Biochemist: The target is a DUF4440 domain-containing protein from Roseobacteraceae, or possibly one domain of it.

Target sequence: MRVFALLLALVFPLTAQAQTNDTSNPIIARMAALVDAYNAQDLQAIGAIYHPEAALFAPGEAAILGREAIMQHYADAIAAGATEVQFRTFDIRPSEIMAVEIGETVVQVSGTGVVTRYMHVWEVDGDQILLTRDMYHVLGTQ

Starting minibinder sequence: SRYFLSKDDLREFFDKLIAFMTGDDEDDLDAILEYIDQFPGDQQFYLYELFQRFVRFFYGDDYFIILDPKGRRFFIR

Structural biologist: Every structure and outcome here is computed, with nothing measured in a laboratory.

Biochemist: The first mutant combines D15->V, I18->K and F54->E. In the binder's first helix, D15 forms a salt bridge with target R133, and I18 rests against target F57, M119 and M135. In its third helix, F54 meets target I102 and M119. Is weaker binding predicted than with the starting design?

Structural biologist: Yes, weaker binding is predicted, so the starting design remains the parent. The mutant has no reliable placement. Losing a salt bridge and putting charges against nonpolar surface could both hurt, but their effects can't be separated.

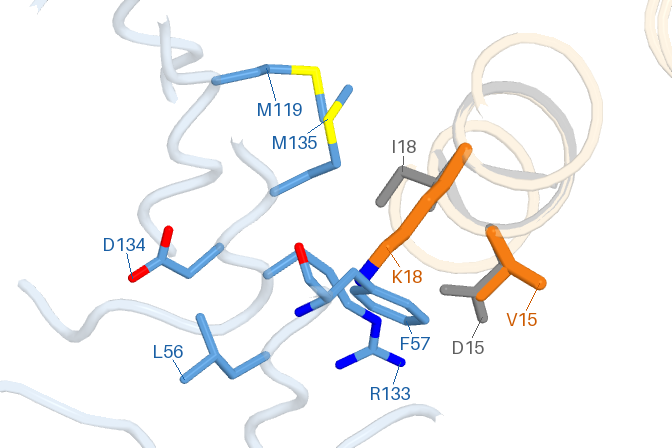
Binder I18->K and D15->V, laid onto the parent's pose near target F57, M119, R133 and M135, with old side chains gray, new ones orange and target residues blue. Here and below, any dashes link polar atoms that lie close in one sampled model; some don't hold up in repeat predictions, and the text doesn't count them.

Biochemist: The binder's own F57, in the third helix, contacts target F90, I102 and R117, with a backbone hydrogen bond to R117. True or false: F57->E changes binding very little.

Structural biologist: True, as predicted, and the parent stays. Glutamate keeps the I102 contact and the backbone bond, although it sits near the like-charged target D91. The aromatic ring seems dispensable here.

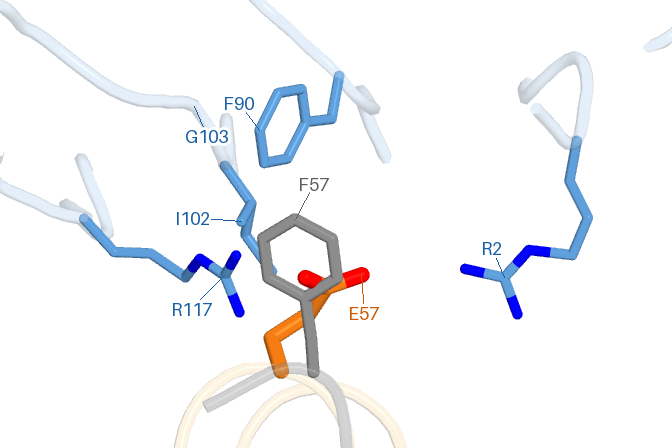
Binder F57->E with target F90, I102 and R117.

Biochemist: L10, in the binder's first helix, lies against target I97 and M98. Is the binder improved by L10->K?

Structural biologist: It appears not; predicted binding worsens, and we keep leucine. No dependable complex emerges. Those target side chains are nonpolar and probably offer a charged lysine nothing in exchange for the water it would shed.

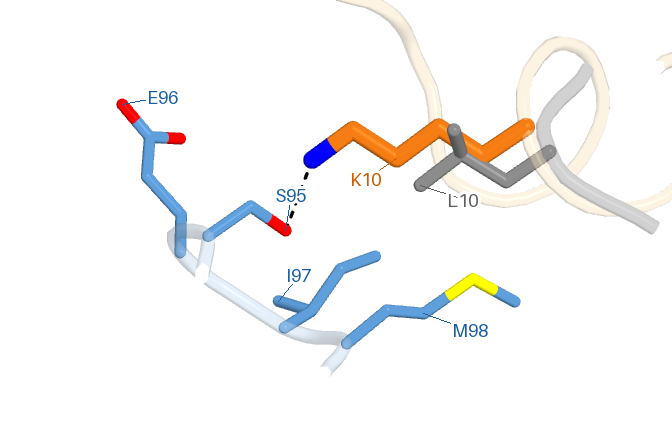
Binder L10->K beside target I97 and M98.

Biochemist: Binder F58, in the third helix, spreads across target R117, Y118, M119, M135 and H137. Is binding preserved, improved or reduced following F58->S?

Structural biologist: Preserved, in the prediction, so the parent stands. Serine only grazes target F4, M135 and H137, and binder K7 loses its packing against target E123. The contacts don't explain why shedding so much costs so little.

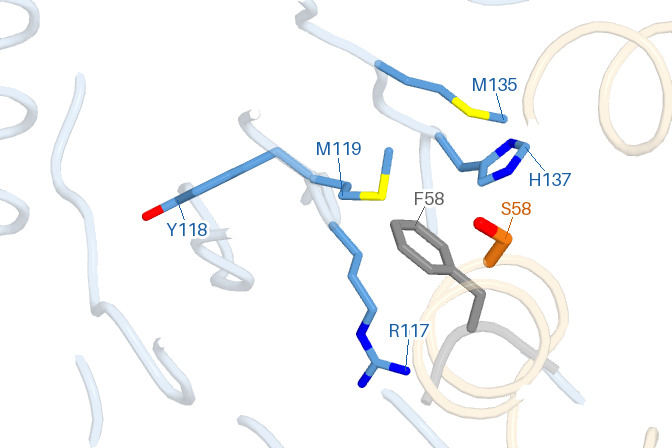
Binder F58->S with target R117, Y118, M119, M135 and H137.

Biochemist: Next are K7->H, D15->P and F57->N together. K7, in the binder's first helix, touches target I97 and E123 and hydrogen-bonds to the V124 backbone. D15 pairs with target R133, and binder F57 meets target F90, I102 and R117. Is weaker binding expected?

Structural biologist: Yes, it is expected to weaken, and the mutant is dropped. Its position on the target is uncertain. Proline removes a salt bridge and may distort the helix, though the other substitutions could contribute.

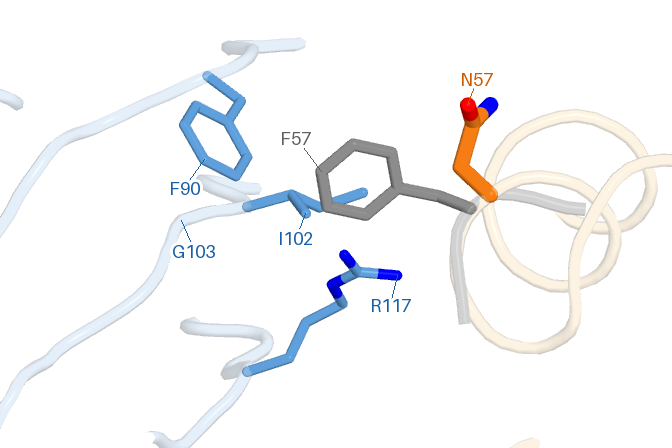
Binder F57->N, laid onto the parent's pose near target F90, I102 and R117.

Biochemist: S6, in the loop before the binder's first helix, just brushes target I97. True or false: S6->V makes little difference.

Structural biologist: True; computed binding is similar, and serine stays. Valine also only skims I97, perhaps too lightly for its nonpolar surface to help. Elsewhere, binder F57 and Y59 gain contacts with target G103 and H137 respectively, while binder R11 loses its salt bridge to target E53.

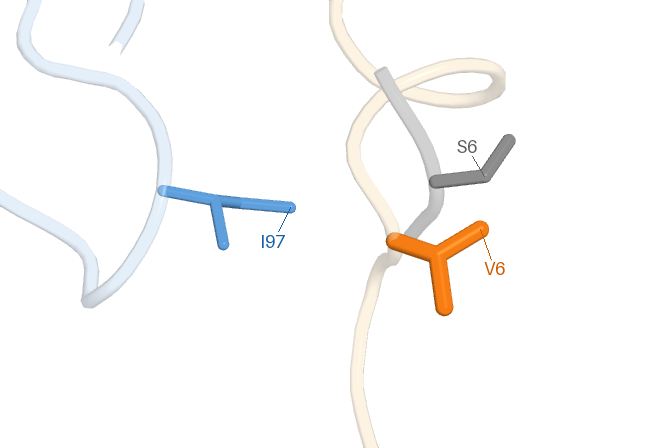
Binder S6->V next to target I97.

Biochemist: R53, in the binder's third helix, forms a salt bridge with target D91 and lies against the like-charged target R93. Does R53->P improve the binder?

Structural biologist: It appears not; the prediction hardly moves, and the parent is unchanged. Proline still touches R93, while binder M21 and F54 lose contact with target M135 and I102 respectively. Relief from charge repulsion may offset the missing salt bridge.

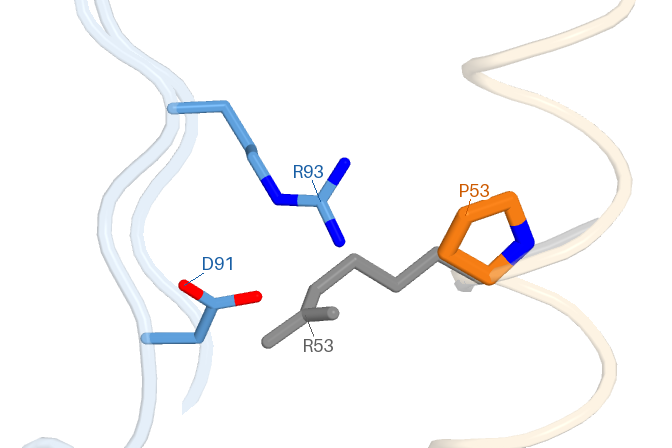
Binder R53->P with target D91 and R93.

Biochemist: Y3, in the binder's opening loop, has no consistent contact with the target. Does Y3->W preserve, improve or reduce binding?

Structural biologist: It is predicted to preserve it, and we retain tyrosine. Tryptophan finds no lasting partner either, which probably explains the indifference. New packing of binder R11 against target E123, and binder F57 against target G103, brings no evident benefit.

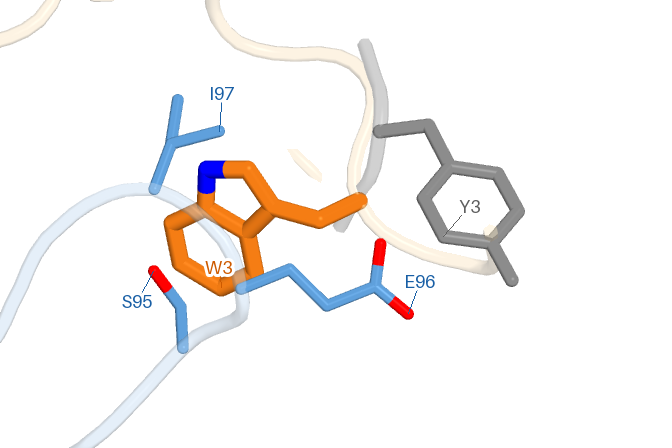
Binder Y3->W near target S95, E96 and I97.

Biochemist: Back to binder S6 and its glancing contact with target I97. Is the S6->E mutant predicted to bind less well than the parent?

Structural biologist: No, comparable binding is predicted, so serine remains. Glutamate scarcely reaches I97, and binder R11 again loses its bridge to target E53. Accepting both valine and glutamate suggests a peripheral position.

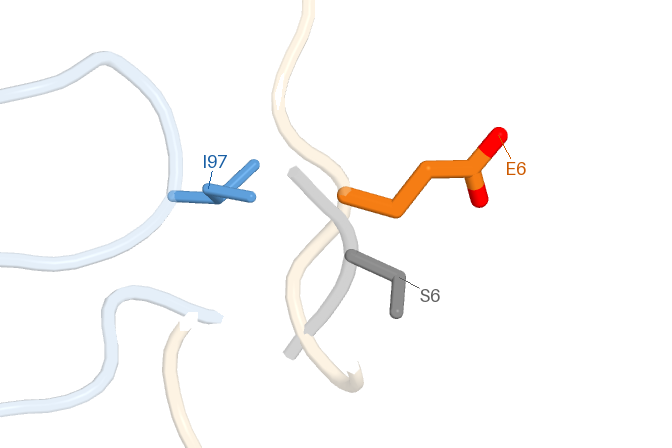
Binder S6->E next to target I97.

Biochemist: Y46, in the binder's third helix, makes only faint contact with target R93. True or false: Y46->A changes binding very little.

Structural biologist: False; predicted binding improves, and this becomes the parent. Alanine makes no persistent target contact. Binder Y3 now meets target I97 and binder F57 meets target G103, while binder R11 moves away from target E53 and R133. The contacts don't clearly explain the gain, though alanine may favor the helix.

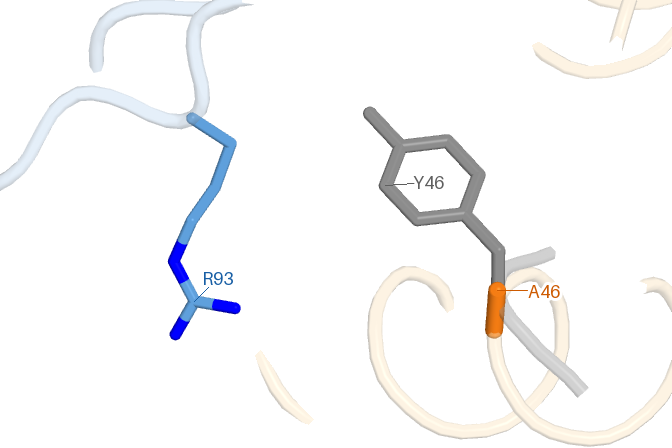
Binder Y46->A near target R93.

Biochemist: On that parent, consider S6->I, I18->Y and M21->Y. S6 brushes target I97, and I18 contacts target F57, M119, R133 and M135. M21, also in the first helix, touches target M135 and makes a backbone hydrogen bond to H137. Is the binder improved?

Structural biologist: It appears not; modelled binding is far worse, and none is kept. No convincing pose is found. The bulky tyrosines may crowd the surface around target M135, but neither is tested alone.

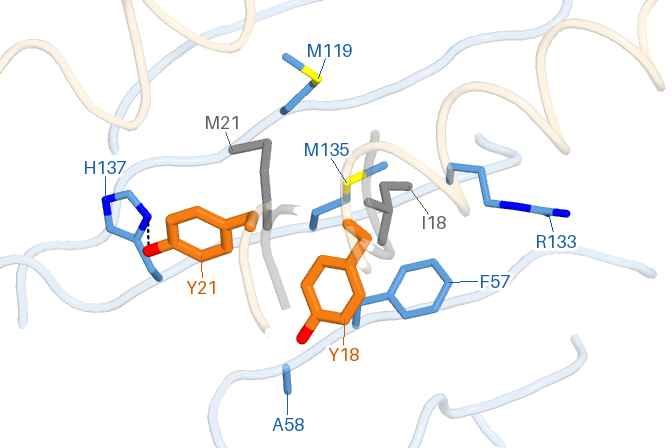
Binder I18->Y and M21->Y with target F57, M119, R133, M135 and H137.

Biochemist: What about I18->M alone, where isoleucine meets target F57, M119, R133 and M135? Is binding preserved, improved or reduced?

Structural biologist: Greatly improved, by prediction, making this the new parent. Methionine touches the same residues, but the pose shifts. Binder R11 gains a hydrogen bond to target H51, a salt bridge to E53 and packing against R133. Binder F14 and L17 lose contact with target M119, and binder R53 loses its bridge to target D91. A flexible, unbranched nonpolar chain plausibly lets the helix settle better.

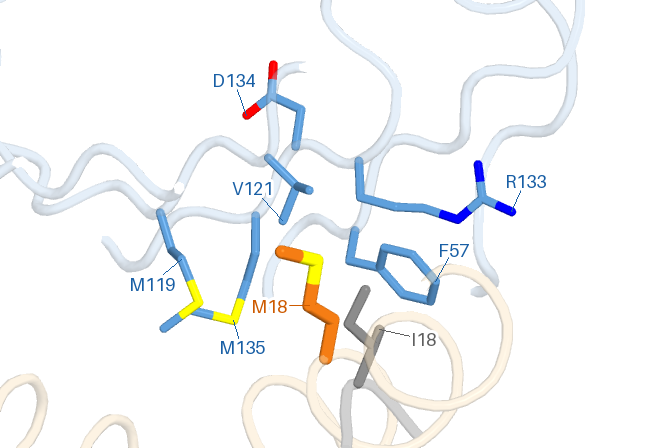
Binder I18->M with target F57, M119, R133 and M135.

Biochemist: Now take L10->M, L17->R and R77->E. In the binder's first helix, L10 contacts target M98 and L17 grazes target M119. The terminal R77 has no regular partner on the target. Is weaker binding expected?

Structural biologist: Yes, much weaker binding is expected, and the parent stays. The mutant can't be placed with confidence. Arginine beside the nonpolar M119 is a reasonable suspect, although this combination can't establish that.

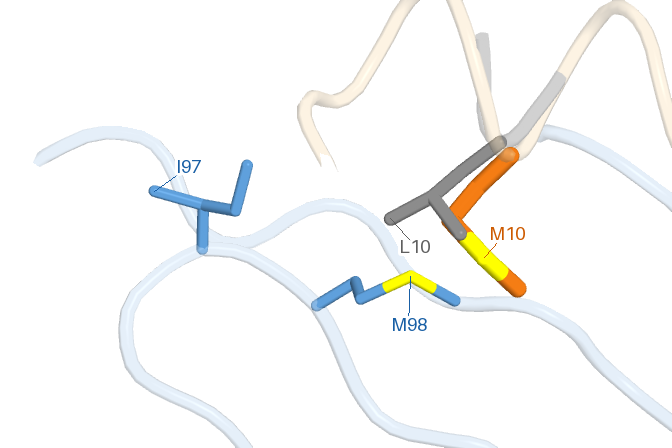
Binder L10->M beside target I97 and M98.

Biochemist: Another mutant carries R11->Y, D15->I and R77->Y. In the first helix, R11 hydrogen-bonds to target H51, forms salt bridges with E53 and E123, and lies against R133. D15 touches target F57 and pairs with R133, while R77 stays clear of the target. True or false: binding changes very little.

Structural biologist: False; predicted binding deteriorates sharply, so we discard it. There is no trustworthy pose. Removing both charges from this polar patch is a likely cause, though no single substitution can be blamed.

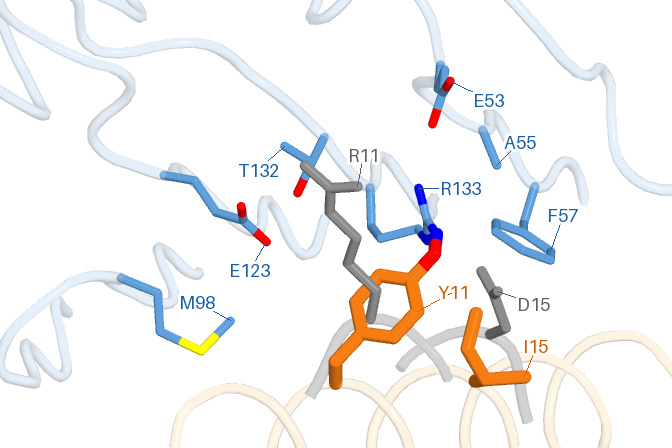
Binder R11->Y and D15->I with target E53, F57, E123 and R133.

Biochemist: Then F4->Y, K7->R and R53->Y. In this parent, binder K7 touches target I97, while neither F4, in the opening loop, nor R53 holds a stable target contact. Is the binder improved?

Structural biologist: It appears so in the prediction, and all three are carried forward. R7 keeps I97 and adds a salt bridge to target E123. Y53 lies against target L6 and R93 and hydrogen-bonds to D91, while Y4 remains unengaged. Binder E49 and L50 also engage target R93, and binder L17 regains target M119. The new contacts of R7 and Y53 could explain the gain, but neither is isolated.

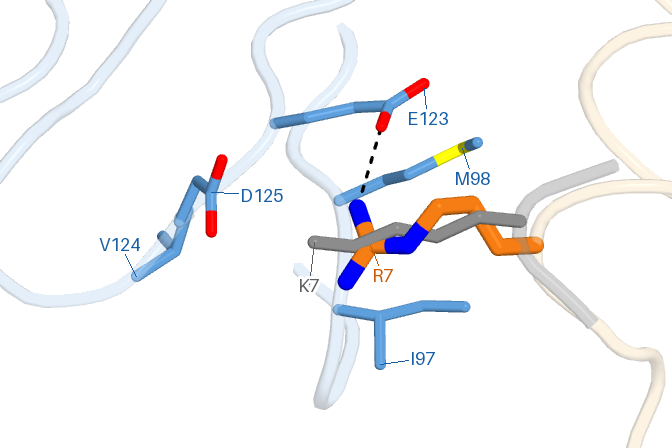
Binder K7->R with target I97, E123 and V124.

Biochemist: T22, in the binder's first helix, touches target F57, A58 and M135, and its backbone hydrogen-bonds to that of target G60. Is binding preserved, improved or reduced following T22->V?

Structural biologist: Reduced, as modelled, so threonine stays. Valine keeps the packing, but the G60 bond disappears, as do the contacts of binder E49 and L50 with target R93 and binder F57's backbone bond to target R117. The side chains are similar in shape, so threonine's hydroxyl may help position the backbone.

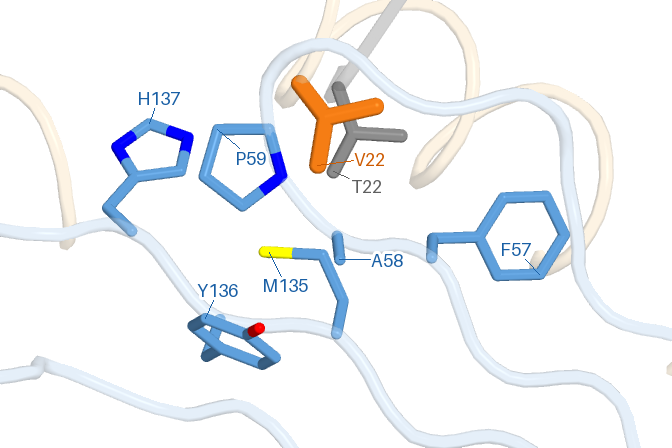
Binder T22->V with target F57, A58, P59 and M135.

Biochemist: Consider L17->K, F54->L and F58->M. All three original residues touch target M119. F54 also meets target R93, V100 and I102, and F58 meets target R117, Y118, M135 and H137. Is weaker binding predicted?

Structural biologist: Yes, far weaker binding is predicted, and the parent is retained. K17 only skims target M119 and M135, and L54 keeps just M119. M58 still packs broadly, while binder M21 and T22 lose some contacts. Since serine at 58 is tolerated in an earlier parent, I suspect the charge at 17 or the smaller side chain at 54, without proof.

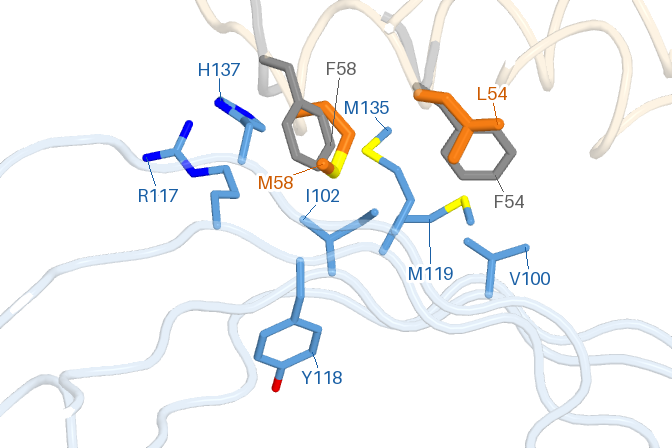
Binder F58->M and F54->L with target V100, I102, R117, M119 and M135.

Biochemist: Binder M18 sits against target F57, M119, R133 and M135. True or false: M18->G has little effect.

Structural biologist: False; computed binding falls steeply, and methionine stays. The binder takes a different pose, with glycine in only faint contact with target R117 and L139. Glycine probably empties an important nonpolar site and may also loosen the helix.

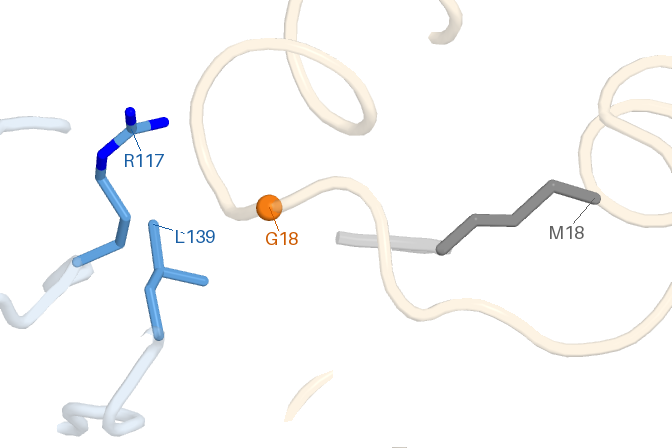
Binder M18->G near target R117 and L139, with the parent laid onto the new pose.

Biochemist: Binder R7 lies against target I97 and E123, forming a salt bridge with the latter. Is the binder improved by R7->E?

Structural biologist: It appears not; predicted binding is much worse, so arginine is kept. Glutamate retains only I97. Salt bridges from binder R11 to target E53 and binder E49 to target R93 vanish too, despite some new packing elsewhere. Repulsion from target E123 is the likely trigger.

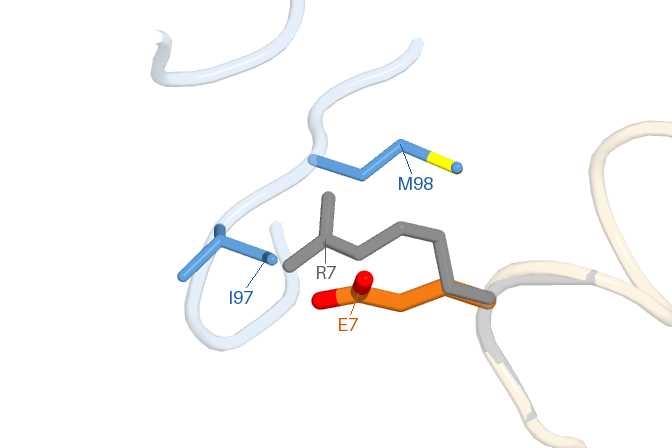
Binder R7->E near target I97 and M98, with the parent laid onto the new pose.

Biochemist: Which design comes out best overall?

Structural biologist: The one carrying F4->Y, K7->R, I18->M, Y46->A and R53->Y. It has a confidently modelled interface and far better predicted binding than the start.

Final sequence: SRYYLSRDDLREFFDKLMAFMTGDDEDDLDAILEYIDQFPGDQQFALYELFQYFVRFFYGDDYFIILDPKGRRFFIR

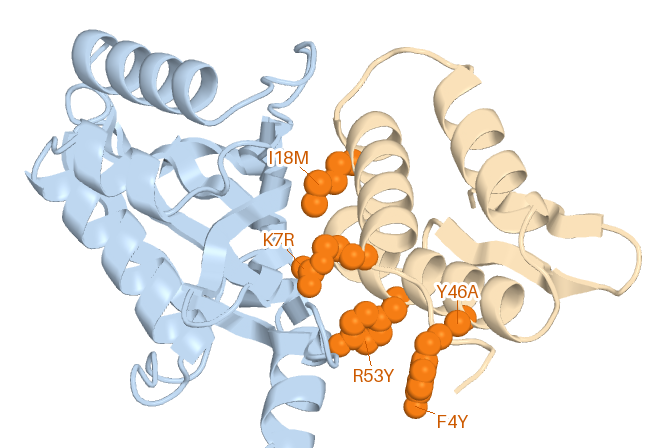
The final complex, with the target pale blue, the binder pale orange and side chains that differ from the start as orange spheres.

Biochemist: So what does this target want from a binder?

Structural biologist: The predictions favor nonpolar side chains from the first and third helices covering target F57, M98, V100, I102, M119 and M135. Methionine at binder position 18 has the strongest support, followed by leucine over lysine at 10. Binder F14, L17, M21 and F54 complete that surface, though none is tested alone.

Around it, they favor complementary polar groups: binder R7 and R11 facing target E123 and E53, binder D15 facing target R133, and threonine at 22 beside the target's A58 to G60 loop. Binder E49 and Y53 suit target R93 and D91, and alanine is preferred to tyrosine at 46. Binder positions 3, 6, 57 and 58 tolerate the single substitutions tried in the starting design.

The predictions disfavor lysine at 10, glycine at 18, valine at 22 and a negative charge at 7. With less certainty, because the evidence comes from combined substitutions, they also argue against charges at 17, 18 or 54, tyrosines at 18 and 21, and removing the charges at 11 and 15.